The target is a two-component response regulator from Methanoregulaceae.

Target sequence: MSSARILIVEDDDVIASLLEWRVKKLGYEVCGKAANGPDALDLVQNEEPSLVLLDIGLPGTLDGIETARRIRKISKASVVFVTGYSQGEIIDRAKTTYPDGFILKPFGDDDLRVGIELALH

Starting nanobody, numbered sequentially along its chain: EVQLVESGGGLVQPGGSLRLSCAASGRTSSDKLMAWFRQAPGQEREFVAGIRLDDGTLLYADSVRGRFTNSRDNSKNTLYLQMNSLRAEDTAVYYCAAWDLDYDFIDDNYKDLAYWGQGTLVTVSS

Computed backbone of the complex, before any changes:
């Protein structure tokens, strides 16, 4: 059994690095990190992750919700949003991508562990 | 309480090198992140390089990868940043930052919760 391979999509380098460290501490492989939607799509194609941890608030014209929608078209990877947004309109928009979960910032290790495990189930 | 003191800044020509030091005193932890940030005039602080104290993993911003090397002397509790092939855009005040283990939640406001040094100026000018 190979361990799940996780792609991290987060524009803040420190947050992305902390996520990578915690994901590895939980026993998963991090196959890449992307700071924007276009790079994330390239890595999805090239690395074939099992799960994408995806920040809704990505910079640029391709936000995290649209990035997730495009990932669904090219991959069977699970998509879990990691977000500081709690507003209903943002969450309602994100639901239209049929994500495998949400993790709200700020979160601890248990939130991350459960979110990944449920999405990979 | 963590105290951080940076040193090693100065004036250097493009293509030159500098070595920054950050002496840390206070609590030690295998889970702490220590990092270098920099702030150019009119810009926000940006991440430069970091080290996870747990496993020693080295992290670099893309703009400095291959030119800067982060390292640590555990016996002196000192973080070093070797900066090579310096460019005009590297001109900034360089800050050392550290996070306490009690602060292990991922939070968009993480910079507000770091211990920061007072900074050391690096000027790259022809």
């Amino acid at each position: 059994m190979s361990s799940a391979r996780i792609l991290i999509v987060e524009d803040d380098d420190v947050i992305a690095s902390l996520l990578e460290w915690r994901v590895k501490k939980l026993g998963y492989e991090v196959c890449g990190k992307a700071a924007n939607g276009p790079d994330a799509l390239d890595l999805v194609q090239n690395e074939e992750p099992s799960l994408v941890l995806l920040d809704i608030g990505l910079p640029g014209t391709l936000d995290g919700i649209e990035t997730a929608r495009r990932i669904r078209k090219i991959s069977k990877a699970s998509v879990v949003f990691v977000t500081g947004y709690s507003q209903g309109e943002i969450i309602d928009r994100a639901k239209t991508t049929y994500p495998d979960g949400f993790i709200l910032k700020p979160f601890g290790d248990d939130d991350l562990r459960v979110g990944i495990e449920l999405a990979l189930h | 309480e963590v105290q951080l003191v940076e040193s090693g800044g100065g004036l250097v020509q493009p293509g030159g090198s500098l070595r920054l030091s950050c002496a840390a005193s206070g609590r030690t932890s295998s889970d702490k992140l220590m990092a270098w940030f920099r702030q150019a005039p009119g810009q926000e602080r940006e991440f430069v390089a970091g080290i996870r104290l747990d496993d020693g993993t080295l992290l670099y911003a893309d703009s400095v990868r291959g030119r800067f090397t982060n390292s640590r002397d555990n016996s002196k509790n000192t973080l070093y940043l070797q900066m090579n092939s310096l460019r005009a855009e590297d001109t900034a005040v360089y800050y050392c930052a550290a996070w306490d283990l009690d602060y292990d939640f991922i939070d968009d406001n993480y910079k507000d919760l770091a211990y920061w040094g007072q900074g050391t100026l690096v000027t790259v000018s022809s």

Every structure and outcome here is computed, with nothing measured in a lab.

The binder's D54, in CDR2, grazes target W21, while its D108, in CDR3, forms a salt bridge with target K105. True or false: D54Y with D108M strengthens predicted binding.

Result: False; predicted binding gets weaker, and the starting design remains our reference. The variant has no reliable pose. Methionine cannot keep the salt bridge, but the bulky tyrosine could equally be responsible.

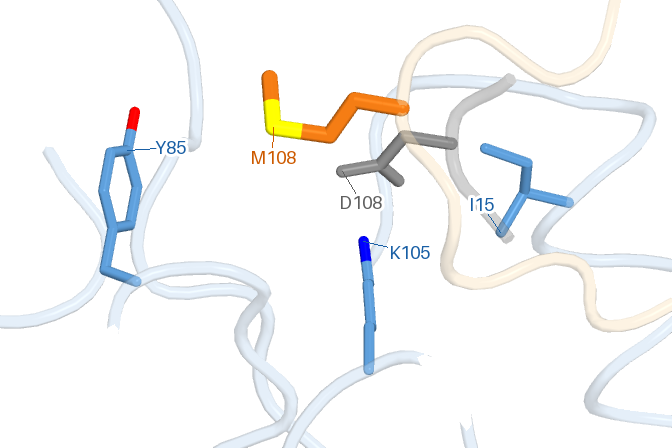
D108M near target I15, Y85 and K105, with the old side chain gray, the new one orange and target residues blue. These views use one predicted model apiece and draw its polar contacts as dashes; the text counts only contacts that most of the models share.

Binder R52 lies against target W21, and binder Y110 hydrogen-bonds to target D12 while resting on V14 and I15. Do R52K and Y110W, with D108N at the salt bridge, sacrifice modelled binding strength?

Result: Yes, modelled strength falls sharply, leaving no trustworthy pose. Tryptophan is larger than tyrosine and lacks its hydroxyl, so it may fit poorly beside target D12, though we cannot separate the three mutations.

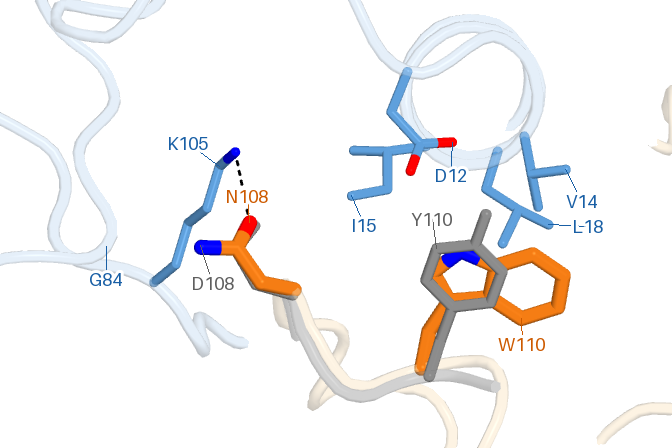
Y110W and D108N beside target D12, V14, I15 and K105.

Binder I106 nestles among target L18, L19, R22 and F107. Binder D104 makes a backbone hydrogen bond with target R22, and L33 in CDR1 brushes target V14. Would you expect L33V, D104N and I106V to push affinity up or down?

Result: Down, by prediction, and the binder's placement becomes uncertain. Both valines shorten hydrophobic side chains, and the one at 106 may leave a nonpolar patch underfilled.

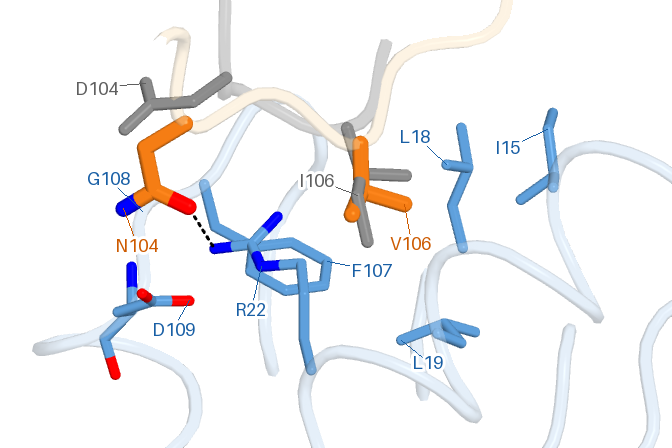
I106V and D104N with target L18, L19, R22, F107 and D109.

Besides bonding to target R22, binder D104 sits near the like charge of target D109. Does D104Y, with D54S at the edge of target W21, make this a weaker binder in the prediction?

Result: Yes, it is predicted to be weaker, with no dependable pose. Any relief from charge repulsion is apparently outweighed, perhaps because a short acidic side chain suits the neighbourhood of target R22.

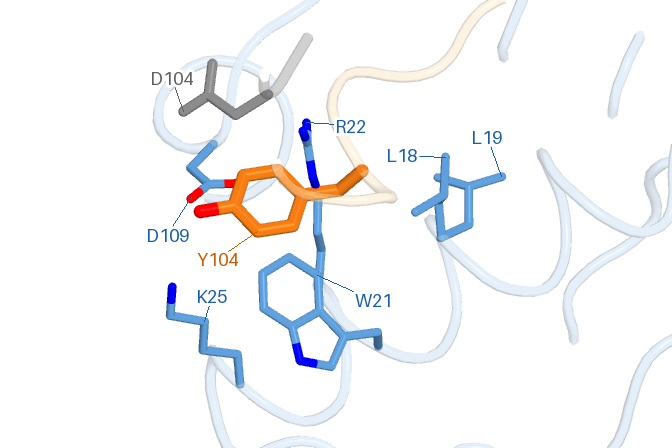
D104Y laid onto the reference pose, near target W21, R22, K25 and D109.

Binder D31 and D112 have no steady contact with the target, whereas R52 leans on target W21. Do D31L, R52A and D112E disrupt the modelled association?

Result: No, modelled association is essentially unaffected, and we keep the reference. A52 still touches target W21, suggesting that arginine's length and charge are dispensable. Binder D104 gains a backbone hydrogen bond to target F107 and contact with G108, while binder I106 stops packing against target R22 and F107.

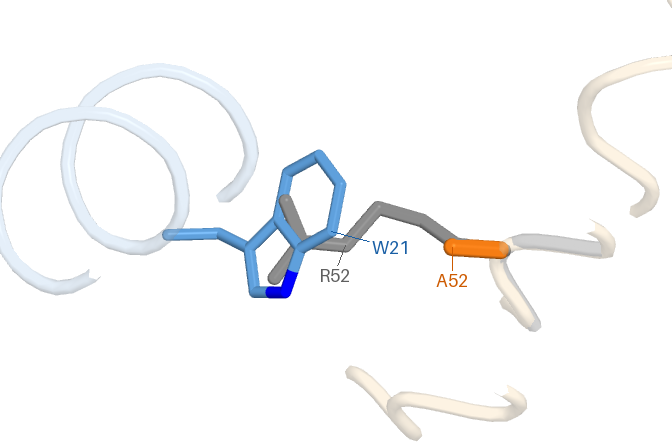
R52A beside target W21, with the old binder laid onto the new pose.

Consider R52 on target W21, I106 on target L18 and L19, and Y110 on target D12, V14 and I15. If the binder carried R52H, I106D and Y110H, would its predicted binding get stronger?

Result: No, it is predicted to weaken greatly. No convincing pose emerges, but placing a carboxylate among leucines is probably costly, and histidine may not reproduce tyrosine's reach.

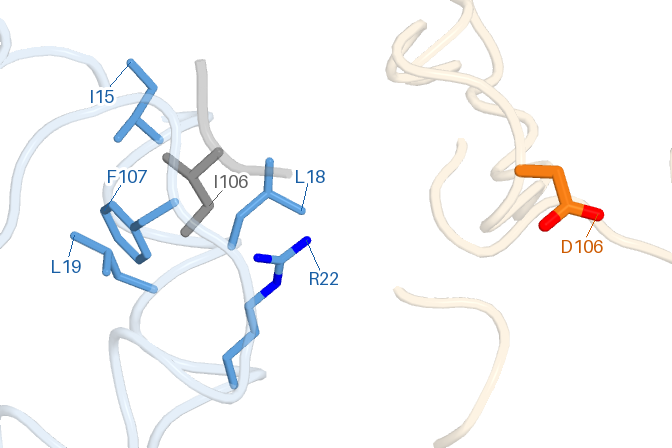
I106D laid onto the reference pose, among target I15, L18, L19, R22 and F107.

Binder F105 rests against target F107 and G108, and binder D108 pairs with target K105. True or false: F105L with D108V strengthens computed binding.

Result: False; computed binding weakens. The variant gives up an aromatic ring and a charge together, and without a reliable pose we cannot say which change matters.

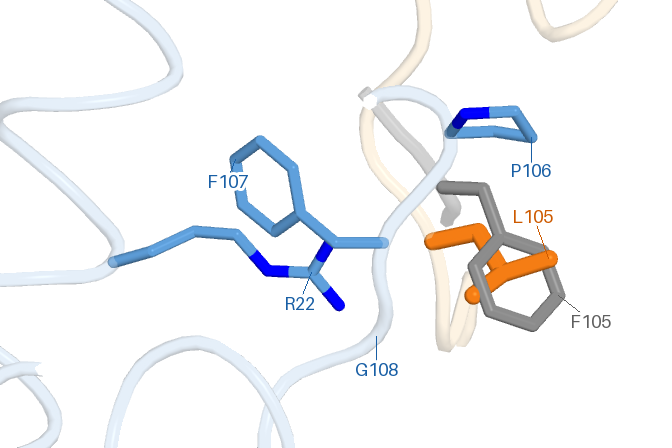
F105L beside target R22, P106, F107 and G108.

In CDR2, L59 touches target S17, along the helix from where binder Y110 covers target V14 and I15. Do L59E and Y110V sacrifice predicted binding strength?

Result: Yes, predicted strength is lost, and the pose is unresolved. Valine offers neither tyrosine's broad ring nor a hydroxyl for target D12, a plausible cause, although the new charge at 59 may contribute.

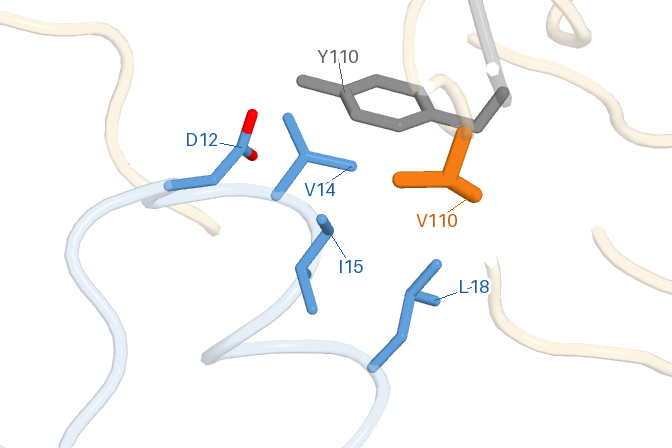
Y110V with target D12, V14, I15 and L18.

Now pair Y110V, at that same patch, with F105I, replacing the ring that meets target F107 and G108. In your opinion, does the expected affinity go up or down?

Result: Expected affinity goes down, with no clear placement of the binder. Two weaker variants now share Y110V, which casts suspicion on it, though neither tests it alone.

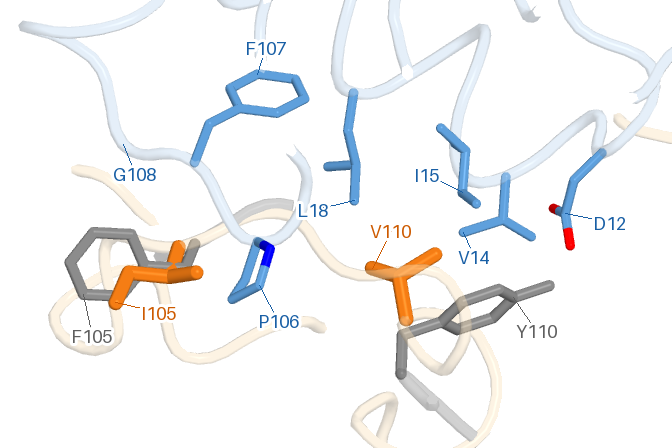
Y110V and F105I near target D12, V14, I15, F107 and G108.

Binder D31 and L113 make no lasting target contact, while D104 has its backbone bond with target R22. Do D31L, D104G and L113Y make the modelled binder weaker?

Result: Yes, modelled binding is far weaker, and no pose is credible. D31L was tolerated in other company, which points toward the other two mutations. Glycine may loosen CDR3, or tyrosine at 113 may alter how that loop folds.

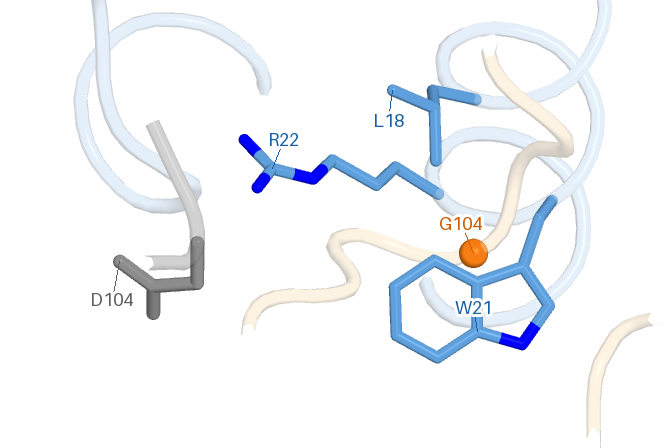
D104G laid onto the reference pose, near target L18, W21 and R22.

Of binder D31, R52 and L101, only R52 steadily touches the target, at W21. Do D31L, R52F and L101P disrupt the predicted association?

Result: Yes, predicted association is disrupted, with no dependable contacts to explain why. Proline restricts the backbone and could distort CDR3 without touching the target, but phenylalanine might also crowd target W21.

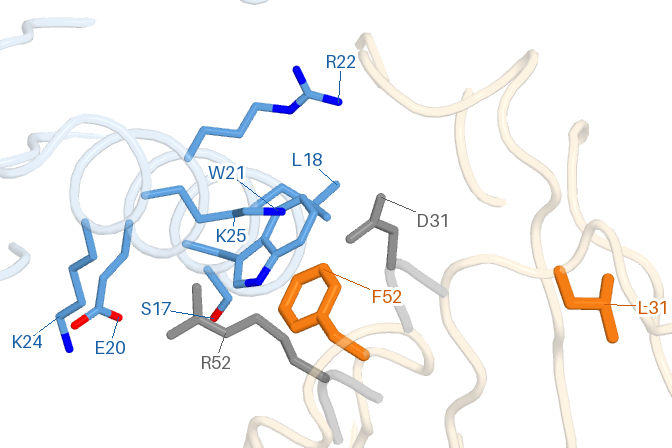
R52F and D31L with target S17, L18, W21 and K25.

Binder D55 skims target W21, and I106 sits against target L18 and L19. If the binder carried D55W and I106Q, would its computed binding get stronger?

Result: No, computed binding would weaken instead, and the pose is uncertain. Glutamine brings a polar amide to a largely hydrophobic site, a likely penalty, though we cannot clear the tryptophan.

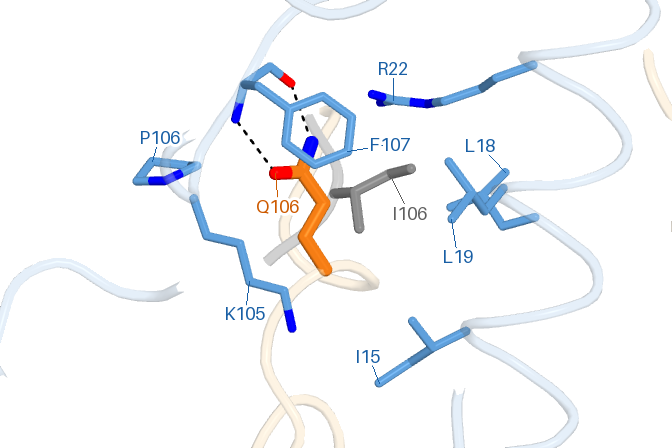
I106Q among target I15, L18, L19, R22 and F107.

Return to CDR2, where R52 meets target W21 and L59 meets target S17. True or false: R52I with L59Q strengthens predicted binding.

Result: False; predicted binding is essentially unchanged, so neither mutation is kept. I52 holds the contact with target W21, and Q59 stays on target S17 while adding a hydrogen bond to K33. Binder D54 gains a salt bridge with target K25, and binder F105 reaches target P106. Extra polar contacts need not help, perhaps because water competes for the same partners.

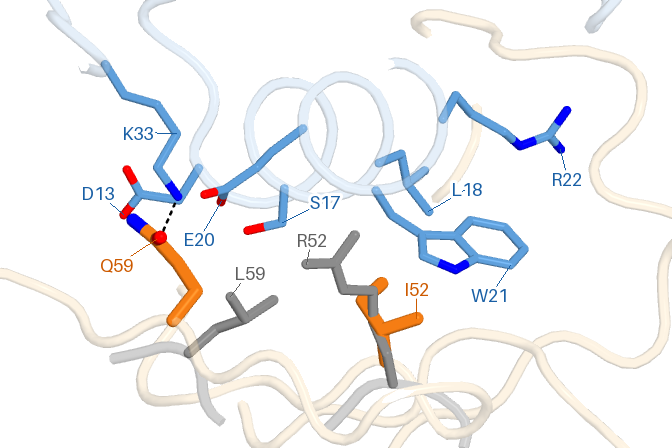
R52I and L59Q near target S17, W21 and K33.

Binder D31 has no steady partner, L59 lies on target S17, and binder F105 lies on target F107 and G108. Do D31E, L59W and F105W sacrifice modelled binding strength?

Result: No, modelled strength is about preserved, and the reference stands. W59 touches and hydrogen-bonds to target S17, while W105 rests on target P106 and F107. Both positions seem to have room for a large ring without clearly profiting from it.

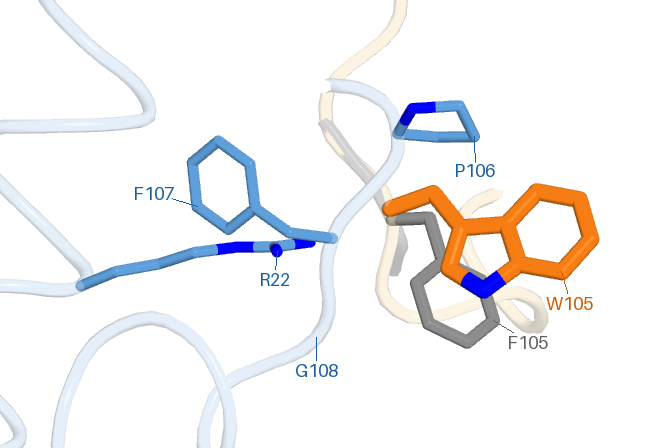
F105W beside target R22, P106, F107 and G108.

Binder Y103, in CDR3, makes no consistent target contact, while R52 lies against target W21. Do R52V and Y103W make this a weaker binder in the prediction?

Result: No, it is predicted to be a far stronger one, and this variant becomes the reference. W103 settles against target L18 and W21, and V52 retains the W21 contact. Binder D55 now presses on target W21 and binder D104 on target G108, while I106 loses its packing against target R22 and F107.

The larger indole plausibly covers hydrophobic surface that tyrosine left open. Variants with alanine or isoleucine at 52 were neutral, which hints that W103 matters most, but neither mutation is tested alone.

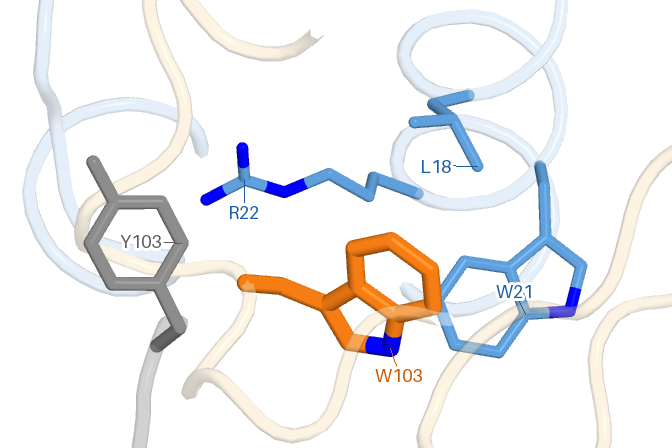
Y103W with target L18, W21 and R22, the old binder laid onto the new pose.

In this reference, binder T57 touches target W21, binder W99 has no steady contact, and F105 only grazes target P106. Do T57Y, W99F and F105N disrupt the computed association?

Result: No, computed association is promoted, and all three mutations join the reference. Y57 spans target W21 and K24, and N105 lies against target P106. Binder L59 reaches target L18, W103 gains a backbone hydrogen bond with target R22, and D104 pairs backbone to backbone with target F107.

Meanwhile, binder D54 leaves target W21, D104 leaves target G108, and binder D108 loses its salt bridge to target K105, so that bridge appears dispensable here. Fuller coverage of the helix by Y57 may explain the gain, though the credit belongs to the set.

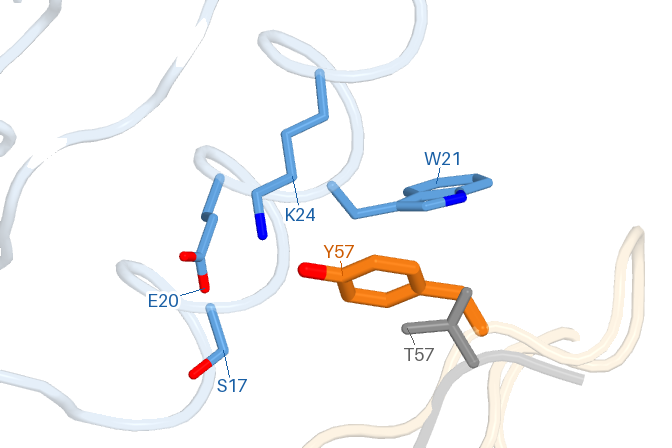
T57Y near target S17, E20, W21 and K24.

Binder V52 sits on target W21, D104 now forms a salt bridge with target R22 besides holding F107, and I106 lies on target I15 and L18. If the binder carried V52R, D104T and I106M, would its predicted binding get stronger?

Result: No, predicted binding would weaken sharply, so the reference stays. R52 touches target L18 and W21, but T104 only brushes its neighbours, losing the salt bridge and backbone pairing, and M106 keeps target L18 without I15. Binder D55 also slips off target W21, and W103 loses its bond to target R22. Together, the mutations seem to loosen the seating of CDR3.

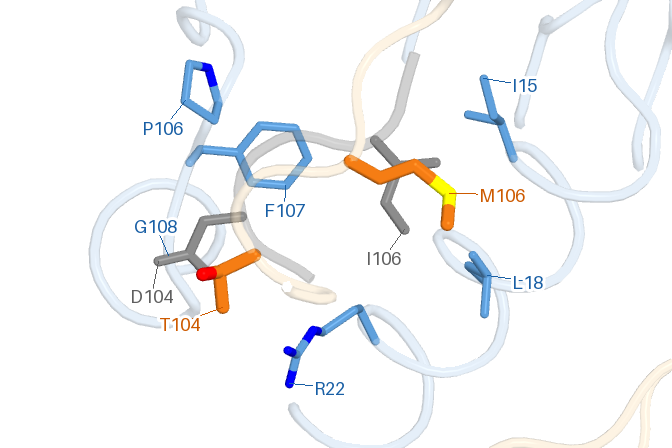
D104T and I106M with target I15, L18, R22 and F107.

Binder I106 and Y110 both touch target I15, with I106 also on target L18 and Y110 on target D12 and V14. Do I106V and Y110N strengthen predicted binding, if the binder carries both?

Result: No, predicted binding drops steeply, and no reliable pose remains. Shrinking both side chains probably uncovers the hydrophobic patch around target I15, and asparagine may be too short to reach D12.

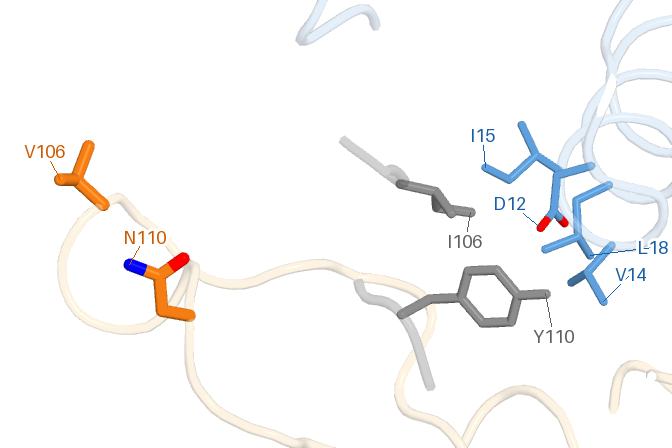
I106V and Y110N laid onto the reference pose, beside target D12, V14, I15 and L18.

The best design overall carries R52V, T57Y, W99F, Y103W and F105N. It is predicted to bind far better than the starting nanobody, with moderate confidence in its modelled interface.

Its sequence: EVQLVESGGGLVQPGGSLRLSCAASGRTSSDKLMAWFRQAPGQEREFVAGIVLDDGYLLYADSVRGRFTNSRDNSKNTLYLQMNSLRAEDTAVYYCAAFDLDWDNIDDNYKDLAYWGQGTLVTVSS

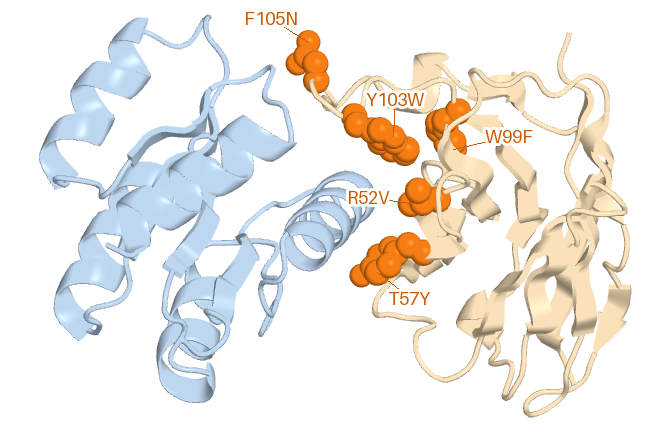
The whole final complex, with the target pale blue, the binder pale orange and side chains that differ from the start as orange spheres.

So what does this target want from a binder? The predictions favor hydrophobic and aromatic cover for the helix face bearing target V14, I15, L18 and W21. The binder supplies tryptophan at 103, tyrosine at 57 and compact valine at 52 around target W21, isoleucine at 106 against target I15 and L18, and framework F47 on target D13 and V14. They also favor two polar anchors: tyrosine at 110, bonding to target D12 while covering V14 and I15, and aspartate at 104, pairing with target R22 and the backbone of F107.

Binder positions 59 and 105 appear more permissive, and the salt bridge from 108 can be lost, although every variant replacing D108 fares worse. Because mutations always come in groups, each assignment is an inference. With that caution, the predictions argue against shortening I106 or making it polar, replacing Y110 or D104, and introducing glycine at 104 or proline at 101 in CDR3.